User: The target is a thioredoxin-dependent peroxiredoxin, an enzyme that reduces peroxides.

Target sequence: MISKGEQFPSFSLENQDGNFISNETIKGRKTILYFYPRDNTPTCTTEACEFRDHIEDFNQLDVDIYGISADSKKKHQNFIKKHQLNFDLLVDKDYQLANKVGVYQLKKSFGKENMGIVRTTFILDENGNIIDVIEKVKVKTQIETIKNILEG

Starting design, a 70-residue minibinder: DFEEEFEAFRAQYREEYENFMRLYRRLQRRLGREDLVTQEEFLAEYGPILDEDDLAFADEFFRIMRRRQQ

Computed backbone of the complex, before any changes:
Amino acid sequence: MISKGEQFPSFSLENQDGNFISNETIKGRKTILYFYPRDNTPTCTTEACEFRDHIEDFNQLDVDIYGISADSKKKHQNFIKKHQLNFDLLVDKDYQLANKVGVYQLKKSFGKENMGIVRTTFILDENGNIIDVIEKVKVKTQIETIKNILEG
Amino acid sequence: DFEEEFEAFRAQYREEYENFMRLYRRLQRRLGREDLVTQEEFLAEYGPILDEDDLAFADEFFRIMRRRQQ
Repeated sequence: MISKGEQFPSFSLENQDGNFISNETIKGRKTILYFYPRDNTPTCTTEACEFRDHIEDFNQLDVDIYGISADSKKKHQNFIKKHQLNFDLLVDKDYQLANKVGVYQLKKSFGKENMGIVRTTFILDENGNIIDVIEKVKVKTQIETIKNILEG
Repeated sequence: DFEEEFEAFRAQYREEYENFMRLYRRLQRRLGREDLVTQEEFLAEYGPILDEDDLAFADEFFRIMRRRQQ
């Protein structure tokens, strides 16, 4: 997995509307890139809604938020509409970026092993350098953890 | 209603549901019962091996099942 102090690798991903978000797009502001397994699962929904509910805190810190999964643009659109999400979701087709950053790994679901996304959040500075990485995210405490990193 | 909610839940979480039900049915057979296994019984048996995503799924499943019993 890539780590604190490294530059985030090159990417160009479509958001839910087909607009490309890339390393150039995010320059000039701090950025939260959070990888999650799938749209509309109970935990992924809680996580997205927590970011939604605290968007003003991040706006005041001049921080942009992007969620990343392999779900299609249409699935992202539906997830956004269903939960009134207020930030972009990016399409990481075939886990290409997730593999590059090391978050697509063998994991268990009710004891059964499958390849999947380990819930991971990257916090980037204005130049795309990794300020911190939150591995194996605990959704209940993630917002507090991120704010401590950004304010601290 | 319950039937629509449960079908939507199963369809949305097909893979998780199948993995969960393997453990659920295994416990049900071990207990010698065909009635509903409680959330408490399930977590007592499998809780130590479940991650946050597993726990959230199980919680939602049992929440839906408790609605049917009311």

Where does the binder sit?

Advisor: Its helices lie across a site made largely of loops and strands, including the target's Arg38 to Thr43 and Lys107 to Asn114 stretches, plus Arg119 and Val139. All structures and binding outcomes here are computed predictions, not measurements. Each step is compared with the template, the best design so far.

User: The first step is F20Y. In binder helix 2, Phe20 rests against the target's Phe110. What does adding a hydroxyl do?

Advisor: The variant is expected to be a far weaker binder, and it cannot be placed reliably on the target. The hydroxyl may lack room or a polar partner in this hydrophobic contact. The template keeps Phe20.

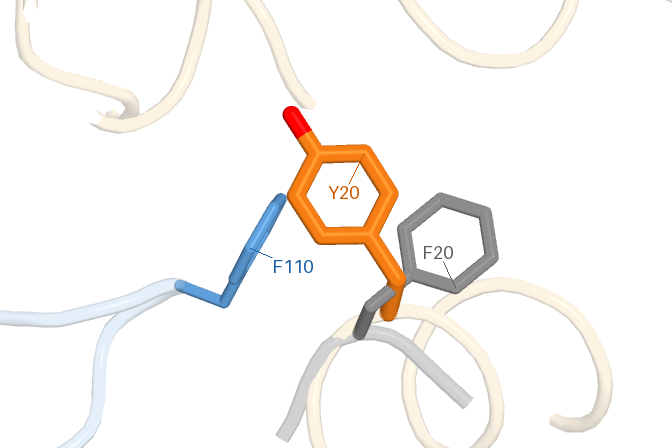
F20Y laid onto the earlier design's pose, with the old side chain gray, the new one orange and the target's Phe110 blue. Here and below, any dashes link polar atoms that lie close in one sampled model; some don't hold up in repeat predictions, and the text doesn't count them.

User: Asp53, in binder helix 4, touches and hydrogen-bonds to the target's Thr43 and forms salt bridges with its Lys107 and Arg119. What about D53Y?

Advisor: The modelled interface deteriorates sharply, leaving no dependable binding arrangement. Tyrosine probably fits poorly because it removes the charge that pairs with those basic residues and adds a bulky ring. Asp53 stays.

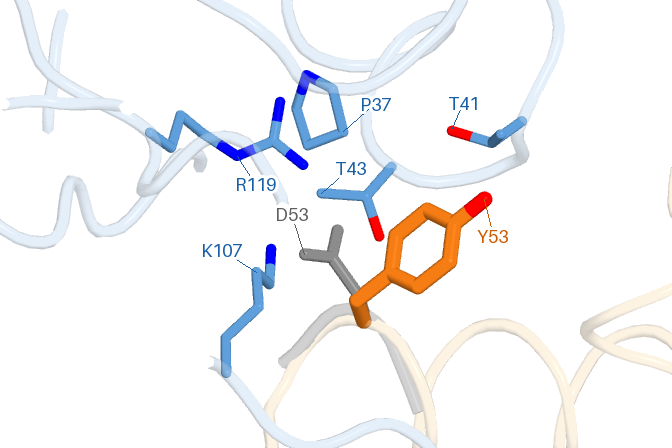
D53Y laid onto the earlier design's pose, with target residues including Thr43, Lys107 and Arg119.

User: Next door, the binder's Asp54 lies against the target's Ser109 and Phe110 and hydrogen-bonds to the Phe110 backbone. How does D54F fare?

Advisor: It is predicted to be severely damaging, and the binder's placement becomes uncertain. An aromatic ring might seem a natural partner for Phe110, but it cannot replace the backbone hydrogen bond, which likely matters more.

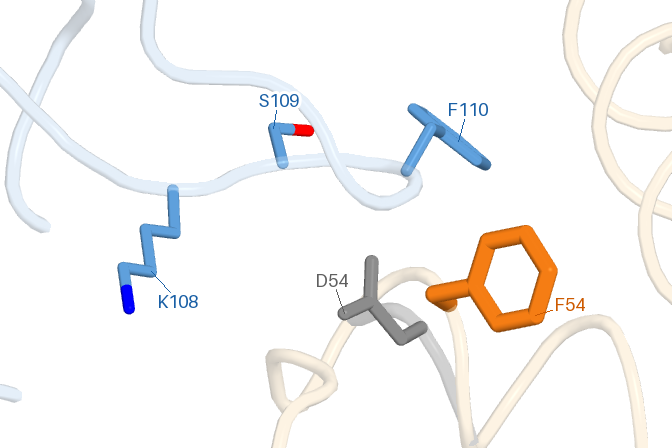
D54F beside the target's Lys108, Ser109 and Phe110.

User: D54K exchanges that same backbone-bonding aspartate for a positive residue. What follows?

Advisor: The variant is predicted to bind much more weakly, with no trustworthy pose. Aspartate can accept a hydrogen bond from a backbone NH, whereas lysine's charged amine only donates. The target's nearby lysines may also repel it.

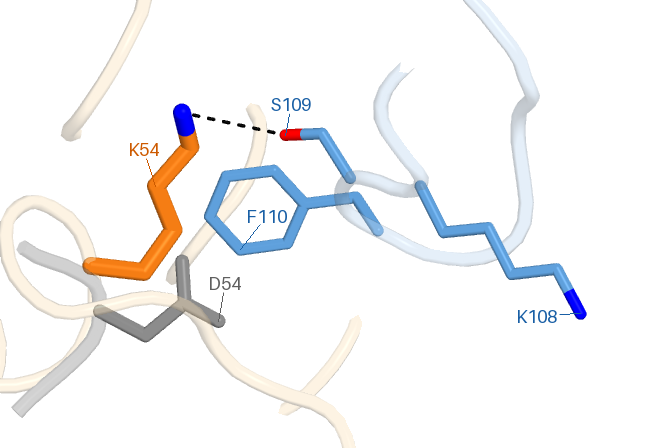
D54K with the target's Lys108, Ser109 and Phe110.

User: And D54S, which puts a small polar side chain at that contact with the target's Ser109 and Phe110?

Advisor: The modelled interface deteriorates greatly, and no clear arrangement emerges. Serine can form hydrogen bonds, but it is shorter and uncharged, so it probably cannot reproduce the carboxylate's hold on the backbone.

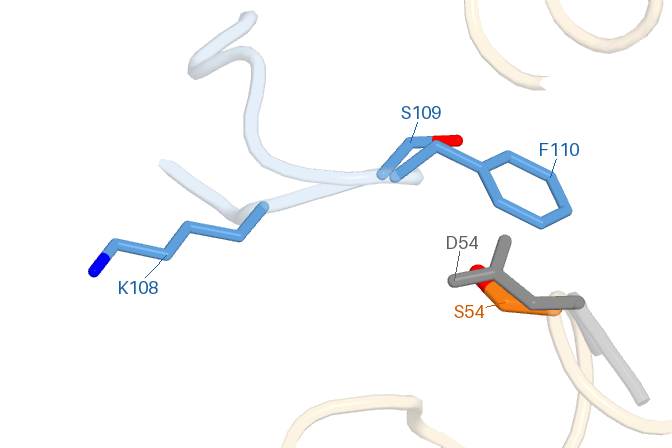
D54S near the target's Lys108, Ser109 and Phe110.

User: What if a flexible chain replaces the aspartate against those target residues, as in D54M?

Advisor: This is expected to be a much weaker binder, whose position on the target is unresolved. Methionine can adapt to many surfaces, but that apparently does not compensate for the missing polar bond. Asp54 remains.

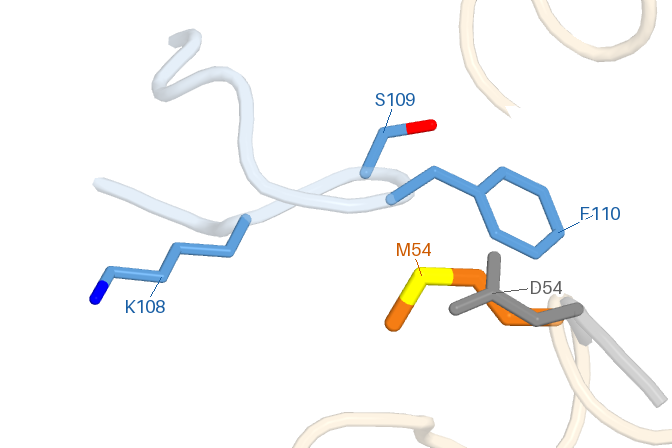
D54M alongside the target's Lys108, Ser109 and Phe110.

User: Phe42, in binder helix 3, also leans on the target's Phe110. What does F42L do?

Advisor: The variant is predicted to bind more weakly. Leu42 makes no consistent contact with the target, suggesting that the smaller side chain falls short of the ring that phenylalanine reaches. The template retains Phe42.

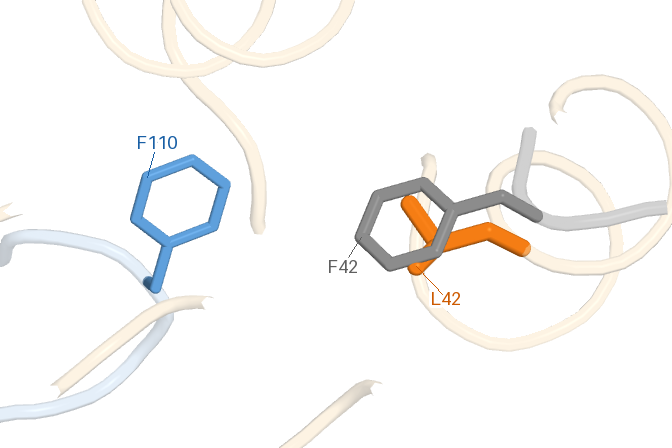
F42L and the target's Phe110.

User: How does leucine do in D54L, replacing the aspartate bonded to the target's Phe110 backbone?

Advisor: It is predicted to be highly damaging, with no reliable complex to inspect. Leucine resembles aspartate in size and branching, so the result points to a need for the carboxylate's chemistry beyond its shape.

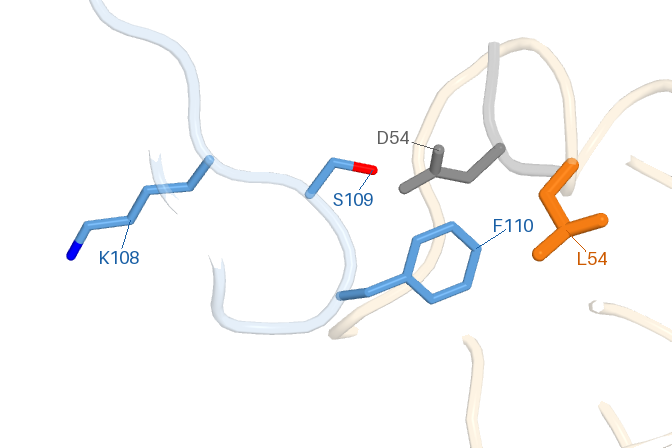
D54L next to the target's Lys108, Ser109 and Phe110.

User: Ala56, in binder helix 4, only grazes the target's Pro42 and Thr43. What happens with A56I?

Advisor: The modelled interface deteriorates. Ile56 does settle against Pro42 and Thr43, but the binder's Glu52 loses its contact with Thr43. The added bulk may displace its neighbor, so a new contact need not be a net gain. The starting design is still the template.

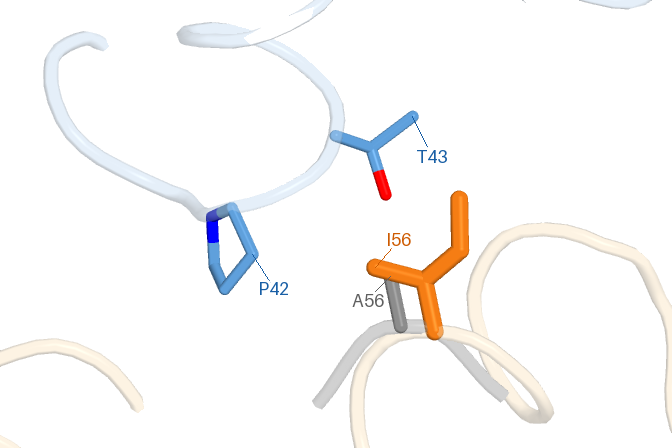
A56I with the target's Pro42 and Thr43.

User: Glu15, in binder helix 2, brushes the target's Arg38 and Asn114. What about E15H?

Advisor: This substitution is predicted to be advantageous, and it enters the template. His15 rests against the target's Asn114, and the binder's Asn19 gains a hydrogen bond to that residue. Meanwhile, the binder's Gln12 and Tyr13 lose their hydrogen bonds to the target's Asn40 backbone, and Tyr13 stops leaning on Asn40. Closer engagement around Asn114 seems to outweigh those losses.

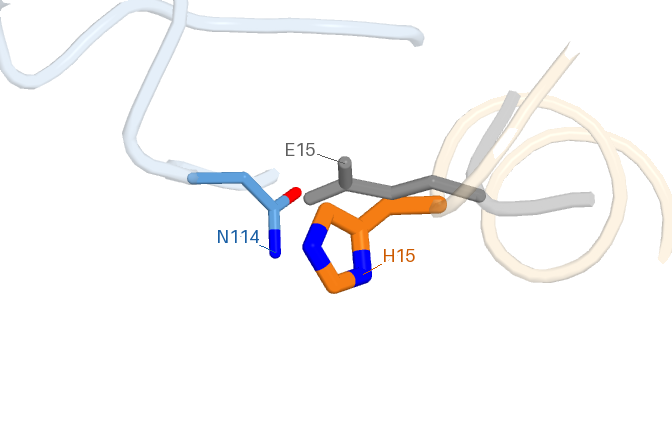
E15H beside the target's Asn114, with the old binder laid onto the new pose.

User: On this template, F20M changes the helix 2 ring that meets the target's Phe110. What is the result?

Advisor: The variant is predicted to bind far more weakly and has no convincing placement. Since tyrosine also fares badly here, the position probably needs a flat, wholly nonpolar ring. Phe20 is kept.

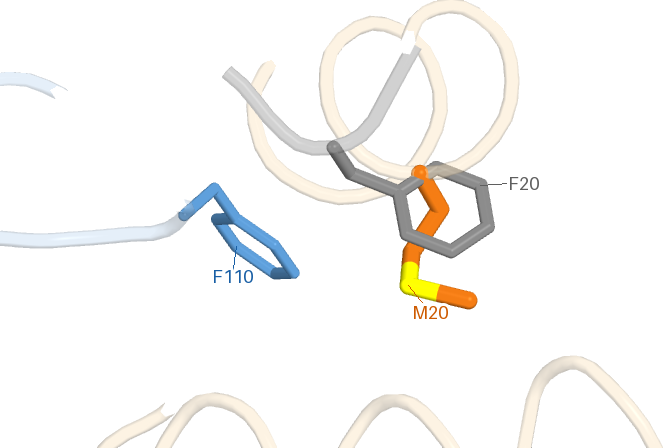
F20M near the target's Phe110.

User: Ile49, in binder helix 3, makes only glancing contact with the target's Gly111. How does I49L compare?

Advisor: It is predicted to be tolerated, with essentially no change. Leu49 has no lasting target contact, so this position likely contributes little directly. The template keeps Ile49.

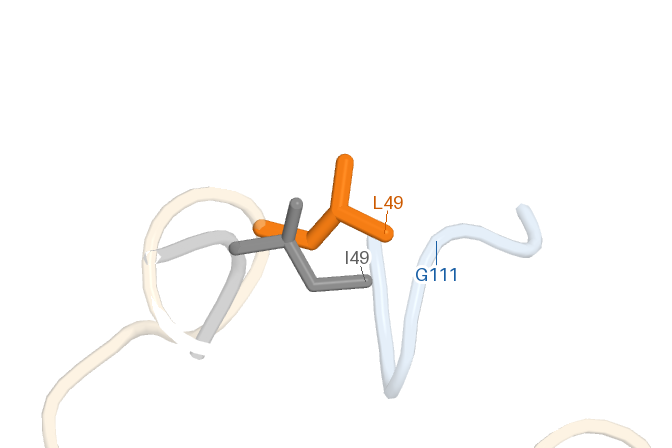
I49L and the target's Gly111.

User: Phe57, in binder helix 4, presses against the target's Phe110. What does F57L do?

Advisor: The modelled interface is about as good as before. Leu57 still meets Phe110, and the binder's Ala58 now touches it too. Hydrophobic contact without a ring appears sufficient here, but with no clear gain, Phe57 stays.

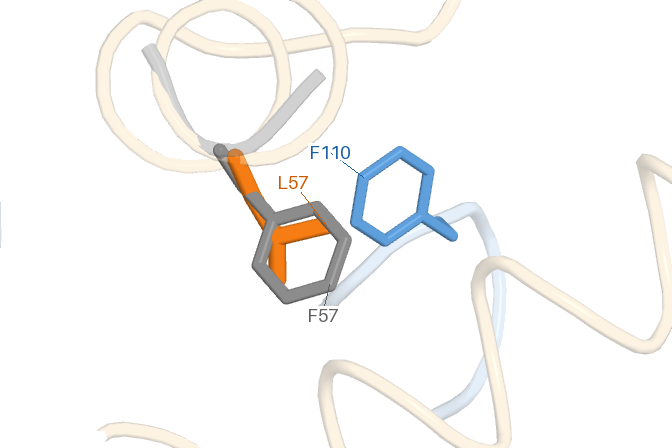
F57L beside the target's Phe110.

User: With His15 in place, what does D54Y do to the aspartate's contact with the target's Ser109 and Phe110?

Advisor: The variant is expected to be a far weaker binder, and its pose is too uncertain to interpret. Tyrosine's hydroxyl probably sits too far out to recreate the backbone hydrogen bond.

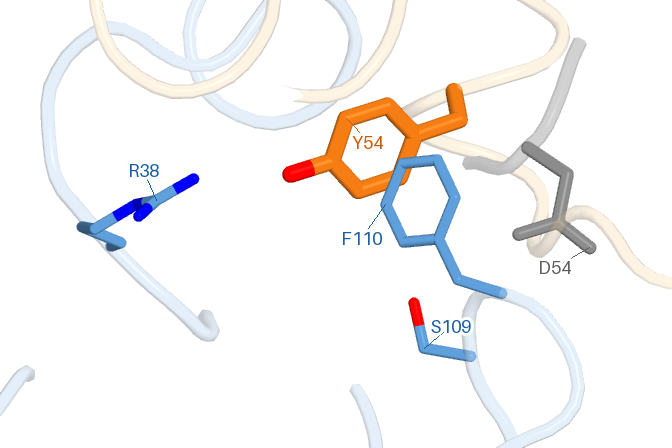
D54Y with the target's Arg38, Ser109 and Phe110.

User: And D54I, placing a beta-branched side chain where aspartate bonds to that target backbone?

Advisor: It is predicted to be very damaging, and no well-defined complex results. Like the other replacements here, isoleucine lacks the carboxylate, which is the simplest likely explanation. The template retains Asp54.

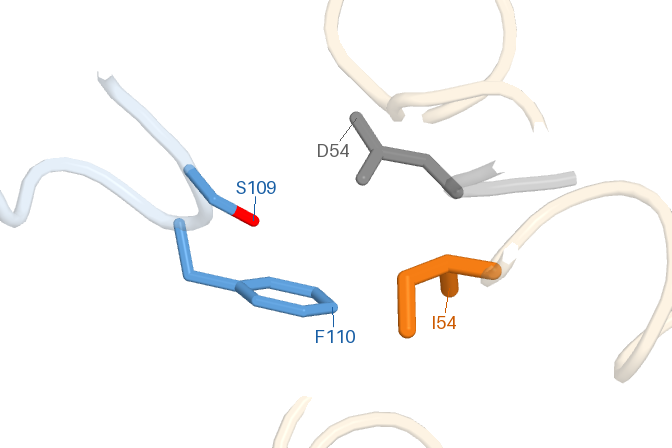
D54I near the target's Ser109 and Phe110.

User: In the current template, Glu52 of binder helix 4 only skims the target's Thr43 and its Val137 to Lys140 stretch. What comes of E52Q?

Advisor: The variant is predicted to bind more tightly and becomes the template. Gln52 nestles against the target's Thr43 and Val139 and hydrogen-bonds to the backbones of Val137 and Val139. Unlike a carboxylate, its amide can both donate and accept hydrogen bonds, which plausibly suits this exposed backbone.

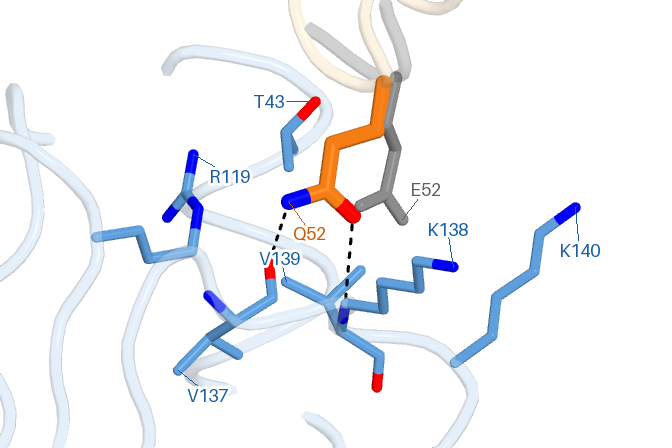
E52Q with the target's Thr43, Arg119 and Val137 through Lys140.

User: Which design is best overall?

Advisor: The one carrying E15H+E52Q. It is expected to be a much stronger binder than the starting design, and its interface is predicted with confidence.

Final sequence: DFEEEFEAFRAQYRHEYENFMRLYRRLQRRLGREDLVTQEEFLAEYGPILDQDDLAFADEFFRIMRRRQQ

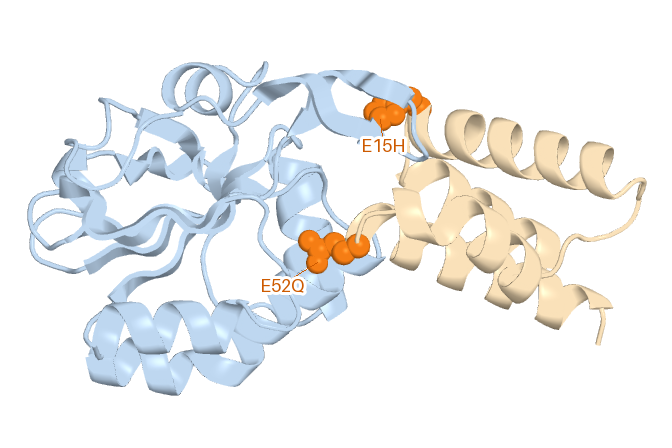
The whole final complex, with the target pale blue, the binder pale orange and the E15H+E52Q side chains as orange spheres.

User: What does this target want from a binder?

Advisor: The predictions favor a hydrophobic cradle around the target's Phe110, formed by the binder's Phe20, Leu23, Phe42, Leu50 and Phe57. Phenylalanine is strongly preferred at position 20 and preferred at 42, while 57 also accepts leucine. Leu23 and Leu50 are untested.

They also favor aspartates on binder helix 4: Asp54 for the target's Phe110 backbone, and Asp53 for its Thr43 and Arg119, although only tyrosine is tried at 53. Around this core, the modelled gains come from polar side chains, with His15 against the target's Asn114 and Gln52 along its Val137 and Val139 backbone.

The predictions argue against trading either aspartate for hydrophobic bulk, putting serine or lysine at 54, using tyrosine or methionine at 20, shrinking Phe42 to leucine, or enlarging Ala56 to isoleucine.